Designing a minibinder against a peptidase C39 domain

The target was a peptidase C39 domain-containing protein from Rhodospirillaceae, and the sequence used may be just one domain of it. The site spanned strands, loops and helices, with a hydrophobic patch bordered by charged and polar side chains.

Target sequence: MPEGSLPGLEVDTCFLRRLTTLARGRGLSVDPRAVGTRHGFTGDPVSLATVLAVAAEIGLPARHHRLDWRGLGALRDALPALMIFRDQSTAILDGFEGEEAEGGPAAVLVREDGDDDEPGEVTRLSLDRDDLGPLWCGDLLVFDI

Starting binder, 63 residues: QNPPPPISQLISQMREAFEVLRKEREKGLSGELYEKEEKEVRKTFREKVKEYLESPYFRRRRR

A model of the two together, with the target as the first chain:
Amino acid sequence: MPEGSLPGLEVDTCFLRRLTTLARGRGLSVDPRAVGTRHGFTGDPVSLATVLAVAAEIGLPARHHRLDWRGLGALRDALPALMIFRDQSTAILDGFEGEEAEGGPAAVLVREDGDDDEPGEVTRLSLDRDDLGPLWCGDLLVFDI
Amino acid sequence: QNPPPPISQLISQMREAFEVLRKEREKGLSGELYEKEEKEVRKTFREKVKEYLESPYFRRRRR
């Protein structure tokens, strides 16, 4: 298949806060400061390979995908996922709005971090295609359940 | 010489604005007014995103 090697994608270290949130939601214990120290985080972006290694280390093995908007609906049963934006920052993809149509979902529901101390009202932000299109080139991580 | 907020921070700012709006809905803001105000928050978000993506700081980070 024509899918080649990784494109050299780098990711802002804020991804670790997102992964910690996801891991704690599954009942896993994560010390993000220790993880960052172990992997030598300096504040500069890290390689996608490092992100995947960290995800596996904390119990959230992940796979990288590059999708277009139309492909997002296929992930409905694989959420939450991690979106990687054009500036290397990240957010948690946590749901969809609207029924899947030819062009994909009407909107995606995202959050950056969550406090898991208040079960119930976690506010997820609805972004439609026009909101997200300029920010996102299709990169995301999908986690094993 | 601080760089502009990253996209995730812009998302966080938008989320906080919606939380305020949601609380107003709980206090009696009508569903129709909520939807109208939601569109204004989203318009502001789109404007801030455009400003960031056109900024010298983002363009310099193309690598």

All structures and outcomes here were computed by a model, and none was measured. Each mutant was made from, and compared with, the best design up to that point, called the parent. All mutations were in the binder, and residues on the other side are marked "target".

1. E19Q/R42H/F45V/L53V was made from the starting design. In helix 1, E19 hydrogen-bonded to target T123. In helix 2, R42 bonded to the target S126 backbone and formed a salt bridge with target D131, F45 rested on target L127 and L135, and L53 met target P134. The mutant came out behind in the prediction. It could not be placed reliably on the target. Shortening two hydrophobic side chains may have loosened the fit, though no mutation could be singled out.

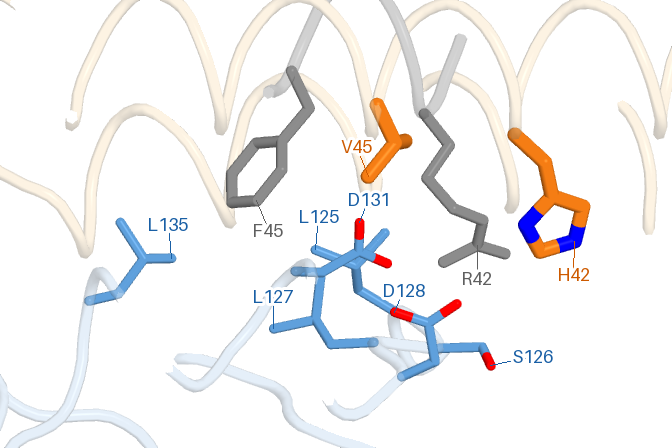
R42H and F45V near target S126, L127, D131 and L135, with old side chains in gray, new ones in orange and target residues in blue. Each close-up shows one of several predicted models, with close polar atoms joined by dashes; the text follows the consensus of the predictions, so the two can differ.

2. P6Y/I11D/R15H/E19N changed a loop proline that grazed target D87, along with helix 1, where I11 lay against target F85 and L125, and R15 and E19 contacted target T123. This was a far poorer predicted binder, with no trustworthy docked structure. I11D was a natural suspect, since burying a carboxylate against hydrophobic residues is costly, but it was not tested alone.

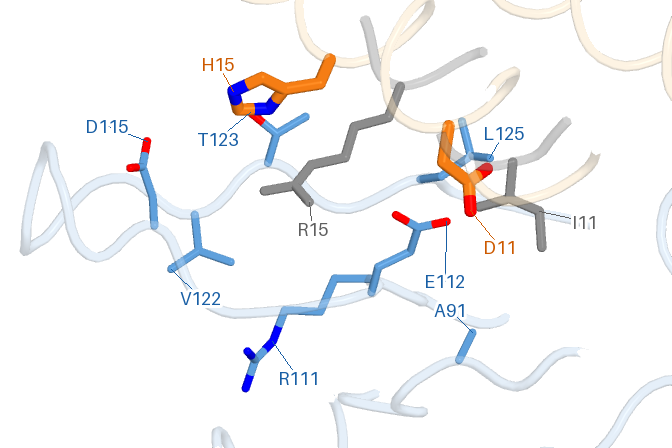
I11D and R15H near target R111, E112, T123 and L125.

3. S8A/E37L replaced a helix 1 serine that hydrogen-bonded to target R18 and, through its backbone, to target S89. E37, in helix 2, had no lasting target contact. The prediction put the pair behind the parent. A8 only brushed target R18, S89 and E112, L37 stayed off the interface, and R42 lost its packing against target D131. The missing hydrogen bonds may have mattered, but so may the new leucine.

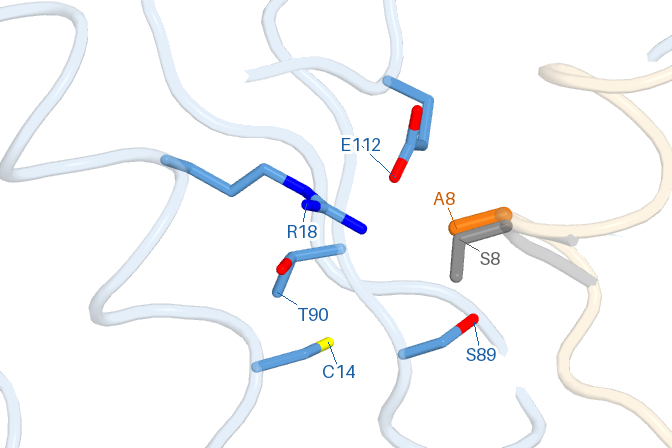
S8A beside target R18, S89 and E112.

4. R15N/R22L/F45M/R46F involved both long helices. R15 lay against target T123, which R22 just reached. F45 covered target L127 and L135, and R46 formed salt bridges with target D128 and D131. The mutant fell far behind in the prediction, and its position on the target was uncertain. Removing three arginines opposite a rather acidic surface plausibly weakened the electrostatic attraction.

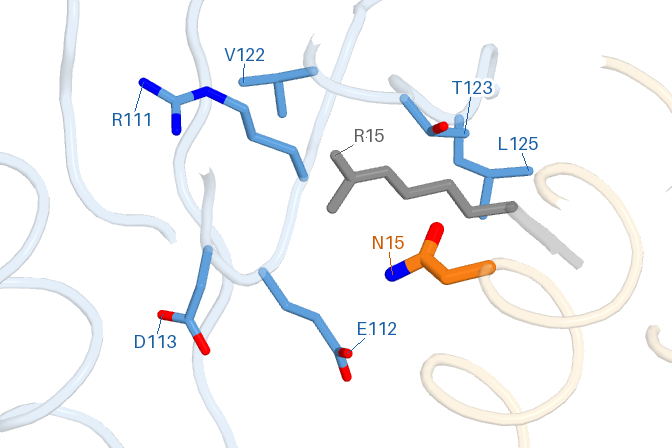
R15N near target R111, E112 and T123.

5. S8A/S12A/E19R/R42M altered the residues that bonded to target R18 and S89 (S8), touched target E112 (S12), bonded to target T123 (E19), and held target S126 and D131 (R42). It was a better predicted binder and became the parent. A8 retained the backbone bond to target S89, A12 still touched target E112, and R19 made a new salt bridge with target D117. M42 made only glancing contacts.

Nearby, I11 gained target V110, R15 gained target R111, and F45 shifted from target L135 toward L125, while M14 lost target L127 and R46 lost target D128. The charge reversal at 19 and alanine's preference for helices could both have helped. Since S8A also appeared in mutant 3, the serine's hydrogen bond was evidently dispensable in at least one setting.

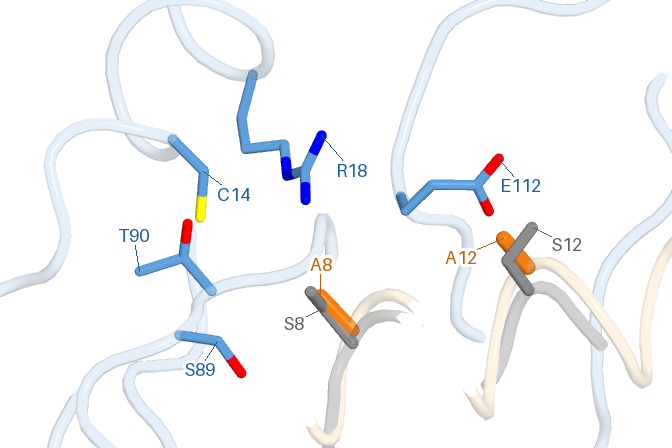
S8A and S12A near target R18, S89 and E112.

6. R15M/L53P was built on that parent, in which R15 lay against target R111, E112 and L125, formed a salt bridge with target E112 and bonded to the target T123 backbone. L53 touched target P134. Predicted binding was far poorer, and the model found no dependable placement. Methionine could not supply arginine's polar interactions, and proline tends to disrupt helices, so either could have been responsible.

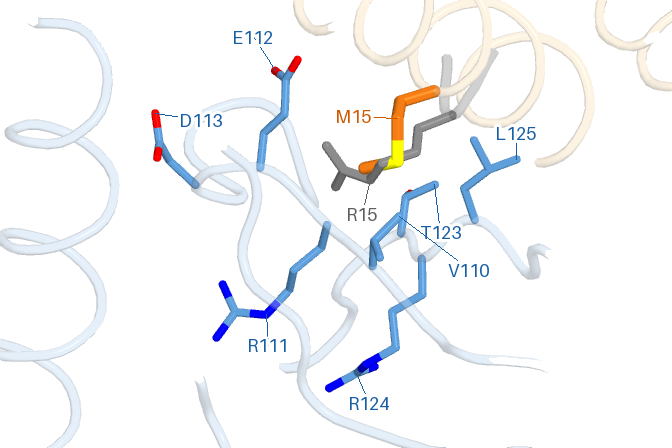
R15M near target R111, E112, T123 and L125.

7. R15Q/F18Y/R22Y/R62K changed the same arginine, plus F18 on target L125, R22 with its hydrogen bond to target T123, and R62 in the tail, close to the like-charged target R86. This one came out behind in the prediction. Q15 touched target R111 and bonded to the backbones of target E112 and T123, but had no salt bridge. Y18 stayed on target L125, Y22 skimmed target E121, and K62 contacted target R86 without relieving the repulsion. R19 picked up target T123, while Y52 lost its hydrogen bond to target D87. The lost polar interactions probably outweighed the gains.

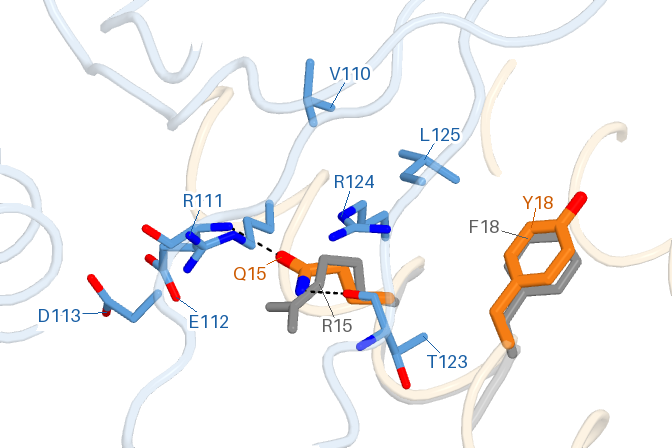
R15Q and F18Y near target R111, E112, T123 and L125.

8. R15Y alone replaced the arginine that paired with target E112 and bonded to the target T123 backbone. The result was a far poorer predicted binder. Y15 still made plenty of contact, bonding to the backbones of target V110, R111 and E112 and touching target T123 and L125, and R22 reached target E121. However, the salt bridge was gone, and I11, A12 and F45 lost target V110, E112 and L125, respectively. The position seemed to need a flexible, positive side chain, consistent with every earlier mutant that had changed it.

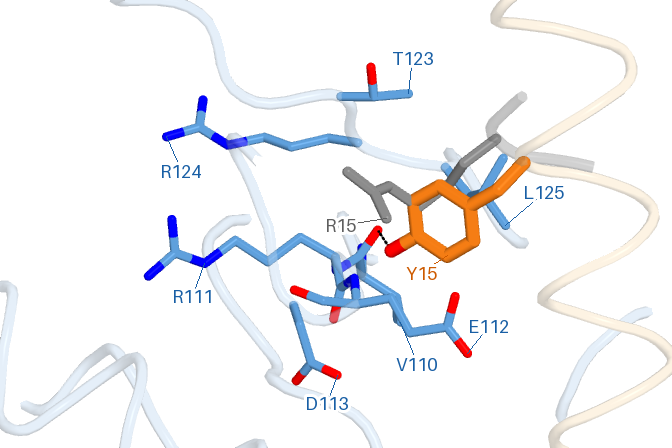
R15Y beside target V110, R111, E112, T123 and L125.

9. P6T changed the loop residue just before helix 1, which lightly touched target D87 and S89. It came out ahead in the prediction and was carried forward. T6 touched the same residues just as lightly, and the only gain was F58 settling against target D87, a contact also seen in the starting design. The contacts explained little. Threonine often caps the start of a helix, so the benefit may have been structural.

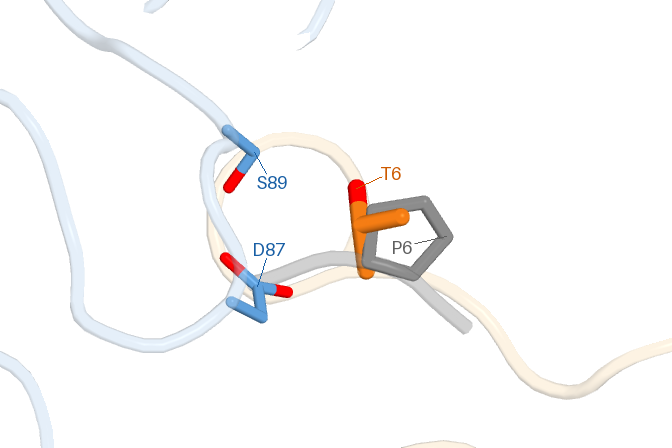
P6T beside target D87 and S89.

10. R22F/F45Y/F58N/R63M was made next. R22 had bonded to target T123 and the target E121 backbone, F45 had covered target L125 and L127, F58 in helix 3 had rested on target R86 and D87, and the terminal R63 had grazed target Q88. The prediction left this mutant far behind. F22 scarcely reached target T123, and N58 and M63 left the interface. Y45 kept target L127 and bonded to the target D131 backbone, but gave up target L125. Y52 also lost its bond to target D87, and L53 lost target P134. The cost was probably spread across these losses.

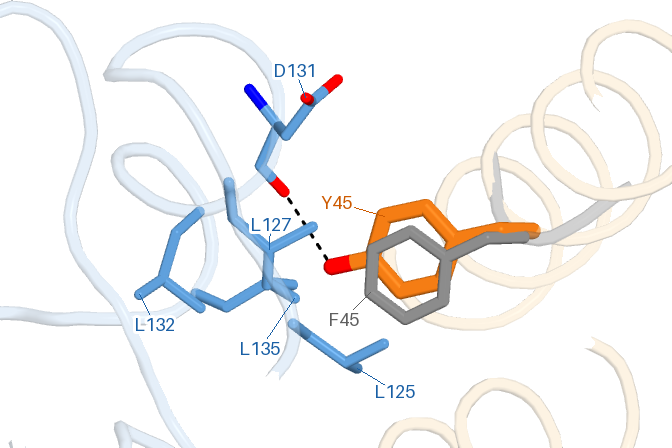
F45Y near target L125, L127 and D131.

11. Y52F removed the hydroxyl from a helix 2 tyrosine that both lay against target D87 and hydrogen-bonded to it. This made a poorer predicted binder. F52 still touched target D87 and added target L135, but could not form the hydrogen bond. As a single mutation, it was good evidence that a donor facing this aspartate was worth more than extra hydrophobic contact.

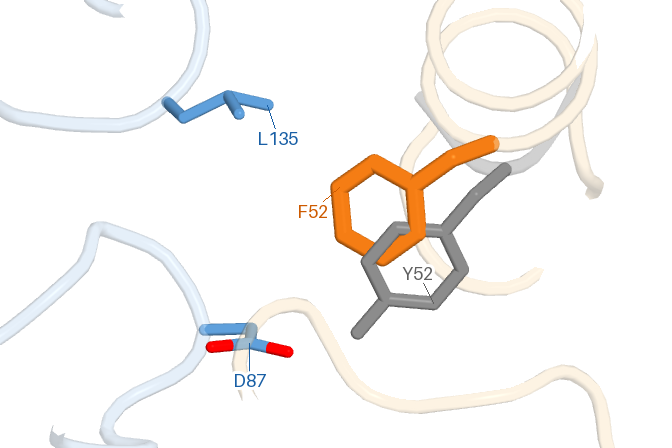
Y52F beside target D87 and L135.

12. A12M/F58M put methionine in place of the alanine against target E112 and the ring against target R86 and D87. In the prediction, the parent stayed ahead. M12 merely kept the existing contact, while M58 lost target R86 and only skimmed target D87. A flat ring probably fitted that loop better than a flexible chain, although the mutations were not separated.

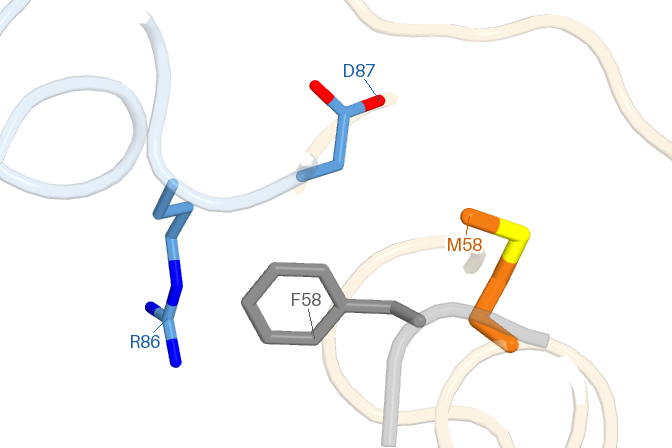
F58M near target R86 and D87.

13. M14A/F18L shrank two helix 1 residues that both rested on target L125. The mutant was a better predicted binder and took over as parent. A14 still touched target L125, L18 made only light contact with target T123, R124 and L125, and M42 now lay against target L125. Less bulk may have let helix 2 settle closer to this leucine, but the credit belonged to the pair.

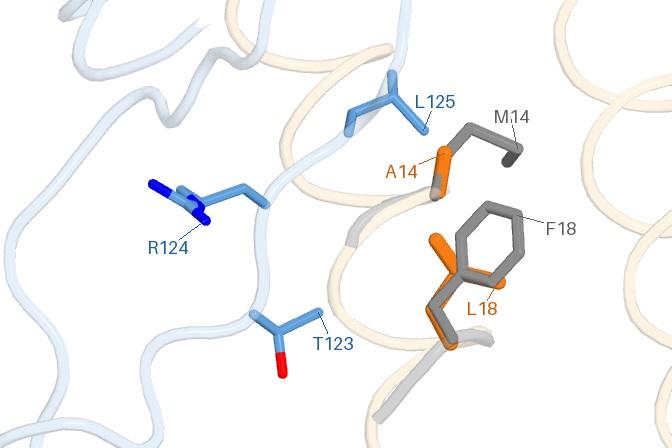
F18L and M14A near target T123, R124 and L125.

14. A17G/K36R changed a residue in each long helix, neither in steady contact with the target. The prediction was about level, so the parent was kept. Both new residues also stayed off the interface, which probably explained the lack of effect. R61 gained a hydrogen bond to the target D87 backbone without any clear benefit.

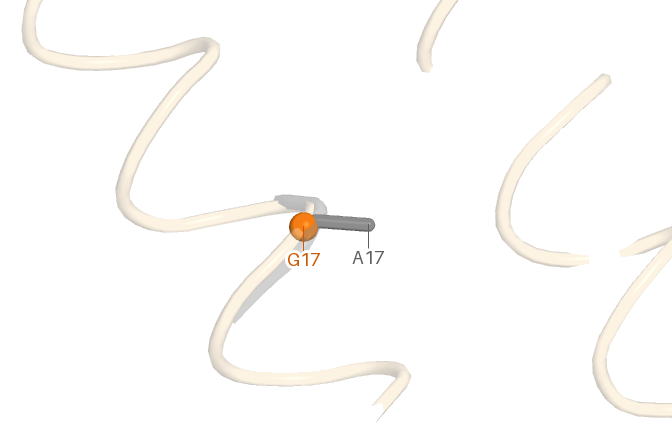
A17G, with no target residue close enough to be drawn.

15. I7V/R19Y trimmed an isoleucine that sat against target F85, D87 and L135 and bonded through its backbone to target D87. It also replaced the arginine paired with target D117. Predicted binding was essentially unchanged, and neither mutation was kept. V7 preserved the isoleucine's contacts. Y19 lost the salt bridge and just brushed target T123, while R15 gained a bond to the target D113 backbone. Either the salt bridge was worth little, or other changes made up for it.

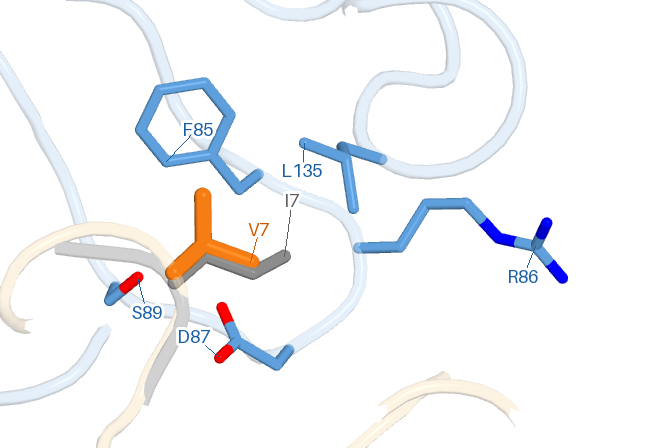
I7V beside target F85, D87 and L135.

16. A12I/L53N/R61E/R63L altered A12 against target E112, L53 against target P134 and L135, and R61, which hovered near target R86, D87 and Q88. R63 by now touched target L9 and formed a salt bridge with target D139. The mutant came out far behind in the prediction. I12 kept its contact, but N53 only grazed target P134, and E61 and L63 no longer held the target. Losing both hydrophobic cover and the tail's salt bridge was a likely cause.

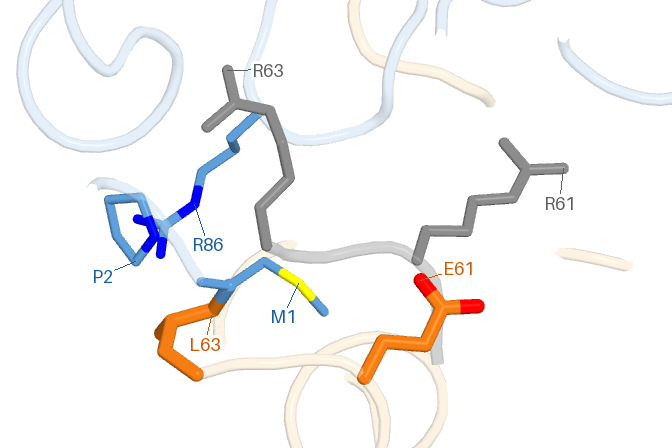
R63L and R61E near target M1, P2 and R86, with the old binder laid onto the new pose.

17. I7Y/R46Y/Y52H/R63V changed I7 on target F85, D87 and L135, the Y52 hydrogen bond to target D87, and the salt bridges from R46 and R63 to target D131 and D139. It was a poorer predicted binder. Y7 kept its backbone bond and also reached target L132, and H52 still bonded to target D87. Y46 made a neutral hydrogen bond to target D131, and V63 lost contact. Target L135 gained F58 but lost V49. The missing salt bridges, or crowding by Y7, could have accounted for the drop.

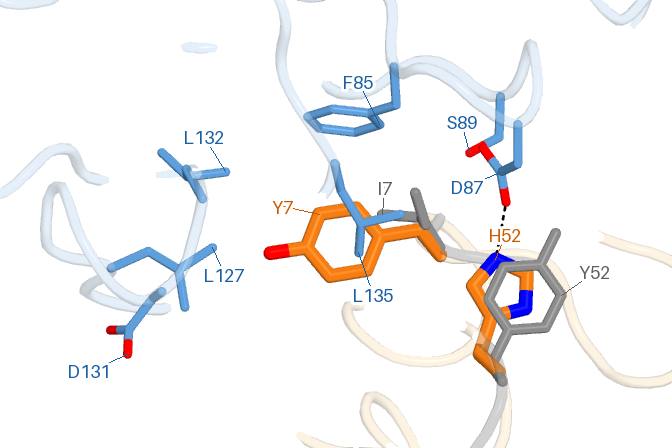
I7Y and Y52H near target F85, D87, L132 and L135.

The best design overall was mutant 13, which carried P6T/S8A/S12A/M14A/F18L/E19R/R42M. It came out far ahead of the starting design in the prediction, with a confidently modelled interface.

Final sequence: QNPPPTIAQLIAQAREALRVLRKEREKGLSGELYEKEEKEVMKTFREKVKEYLESPYFRRRRR

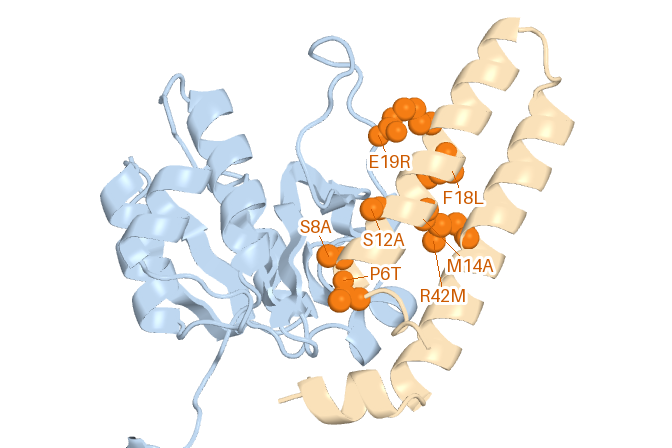
The final complex, with the target in pale blue, the binder in pale orange and side chains that differ from the start as orange spheres.

For this target, the predictions favored hydrophobic cover over target F85, V110, L125, L127, P134 and L135, supplied by binder I7, I11, M42, F45, V49 and L53. Valine appeared acceptable at 7. Smaller residues at 14 and 18 were favored as a pair, as was threonine alone at 6, and the best design had alanines at 8 and 12.

Around that patch, the predictions favored partners for the target's acidic residues. The clearest cases were binder R15 facing target E112 and a hydrogen bond donor at 52 facing target D87. Support for R46 at target D131, R63 at target D139 and the F58 ring on target R86 and D87 came only from combined mutations, and R19 at target D117 looked replaceable. The main things to avoid were replacing R15 and removing the donor at 52. Less certainly, the predictions also disfavored charged or polar residues at 11 and 53, proline in helix 2, and stripping away the arginines that faced the acidic rim.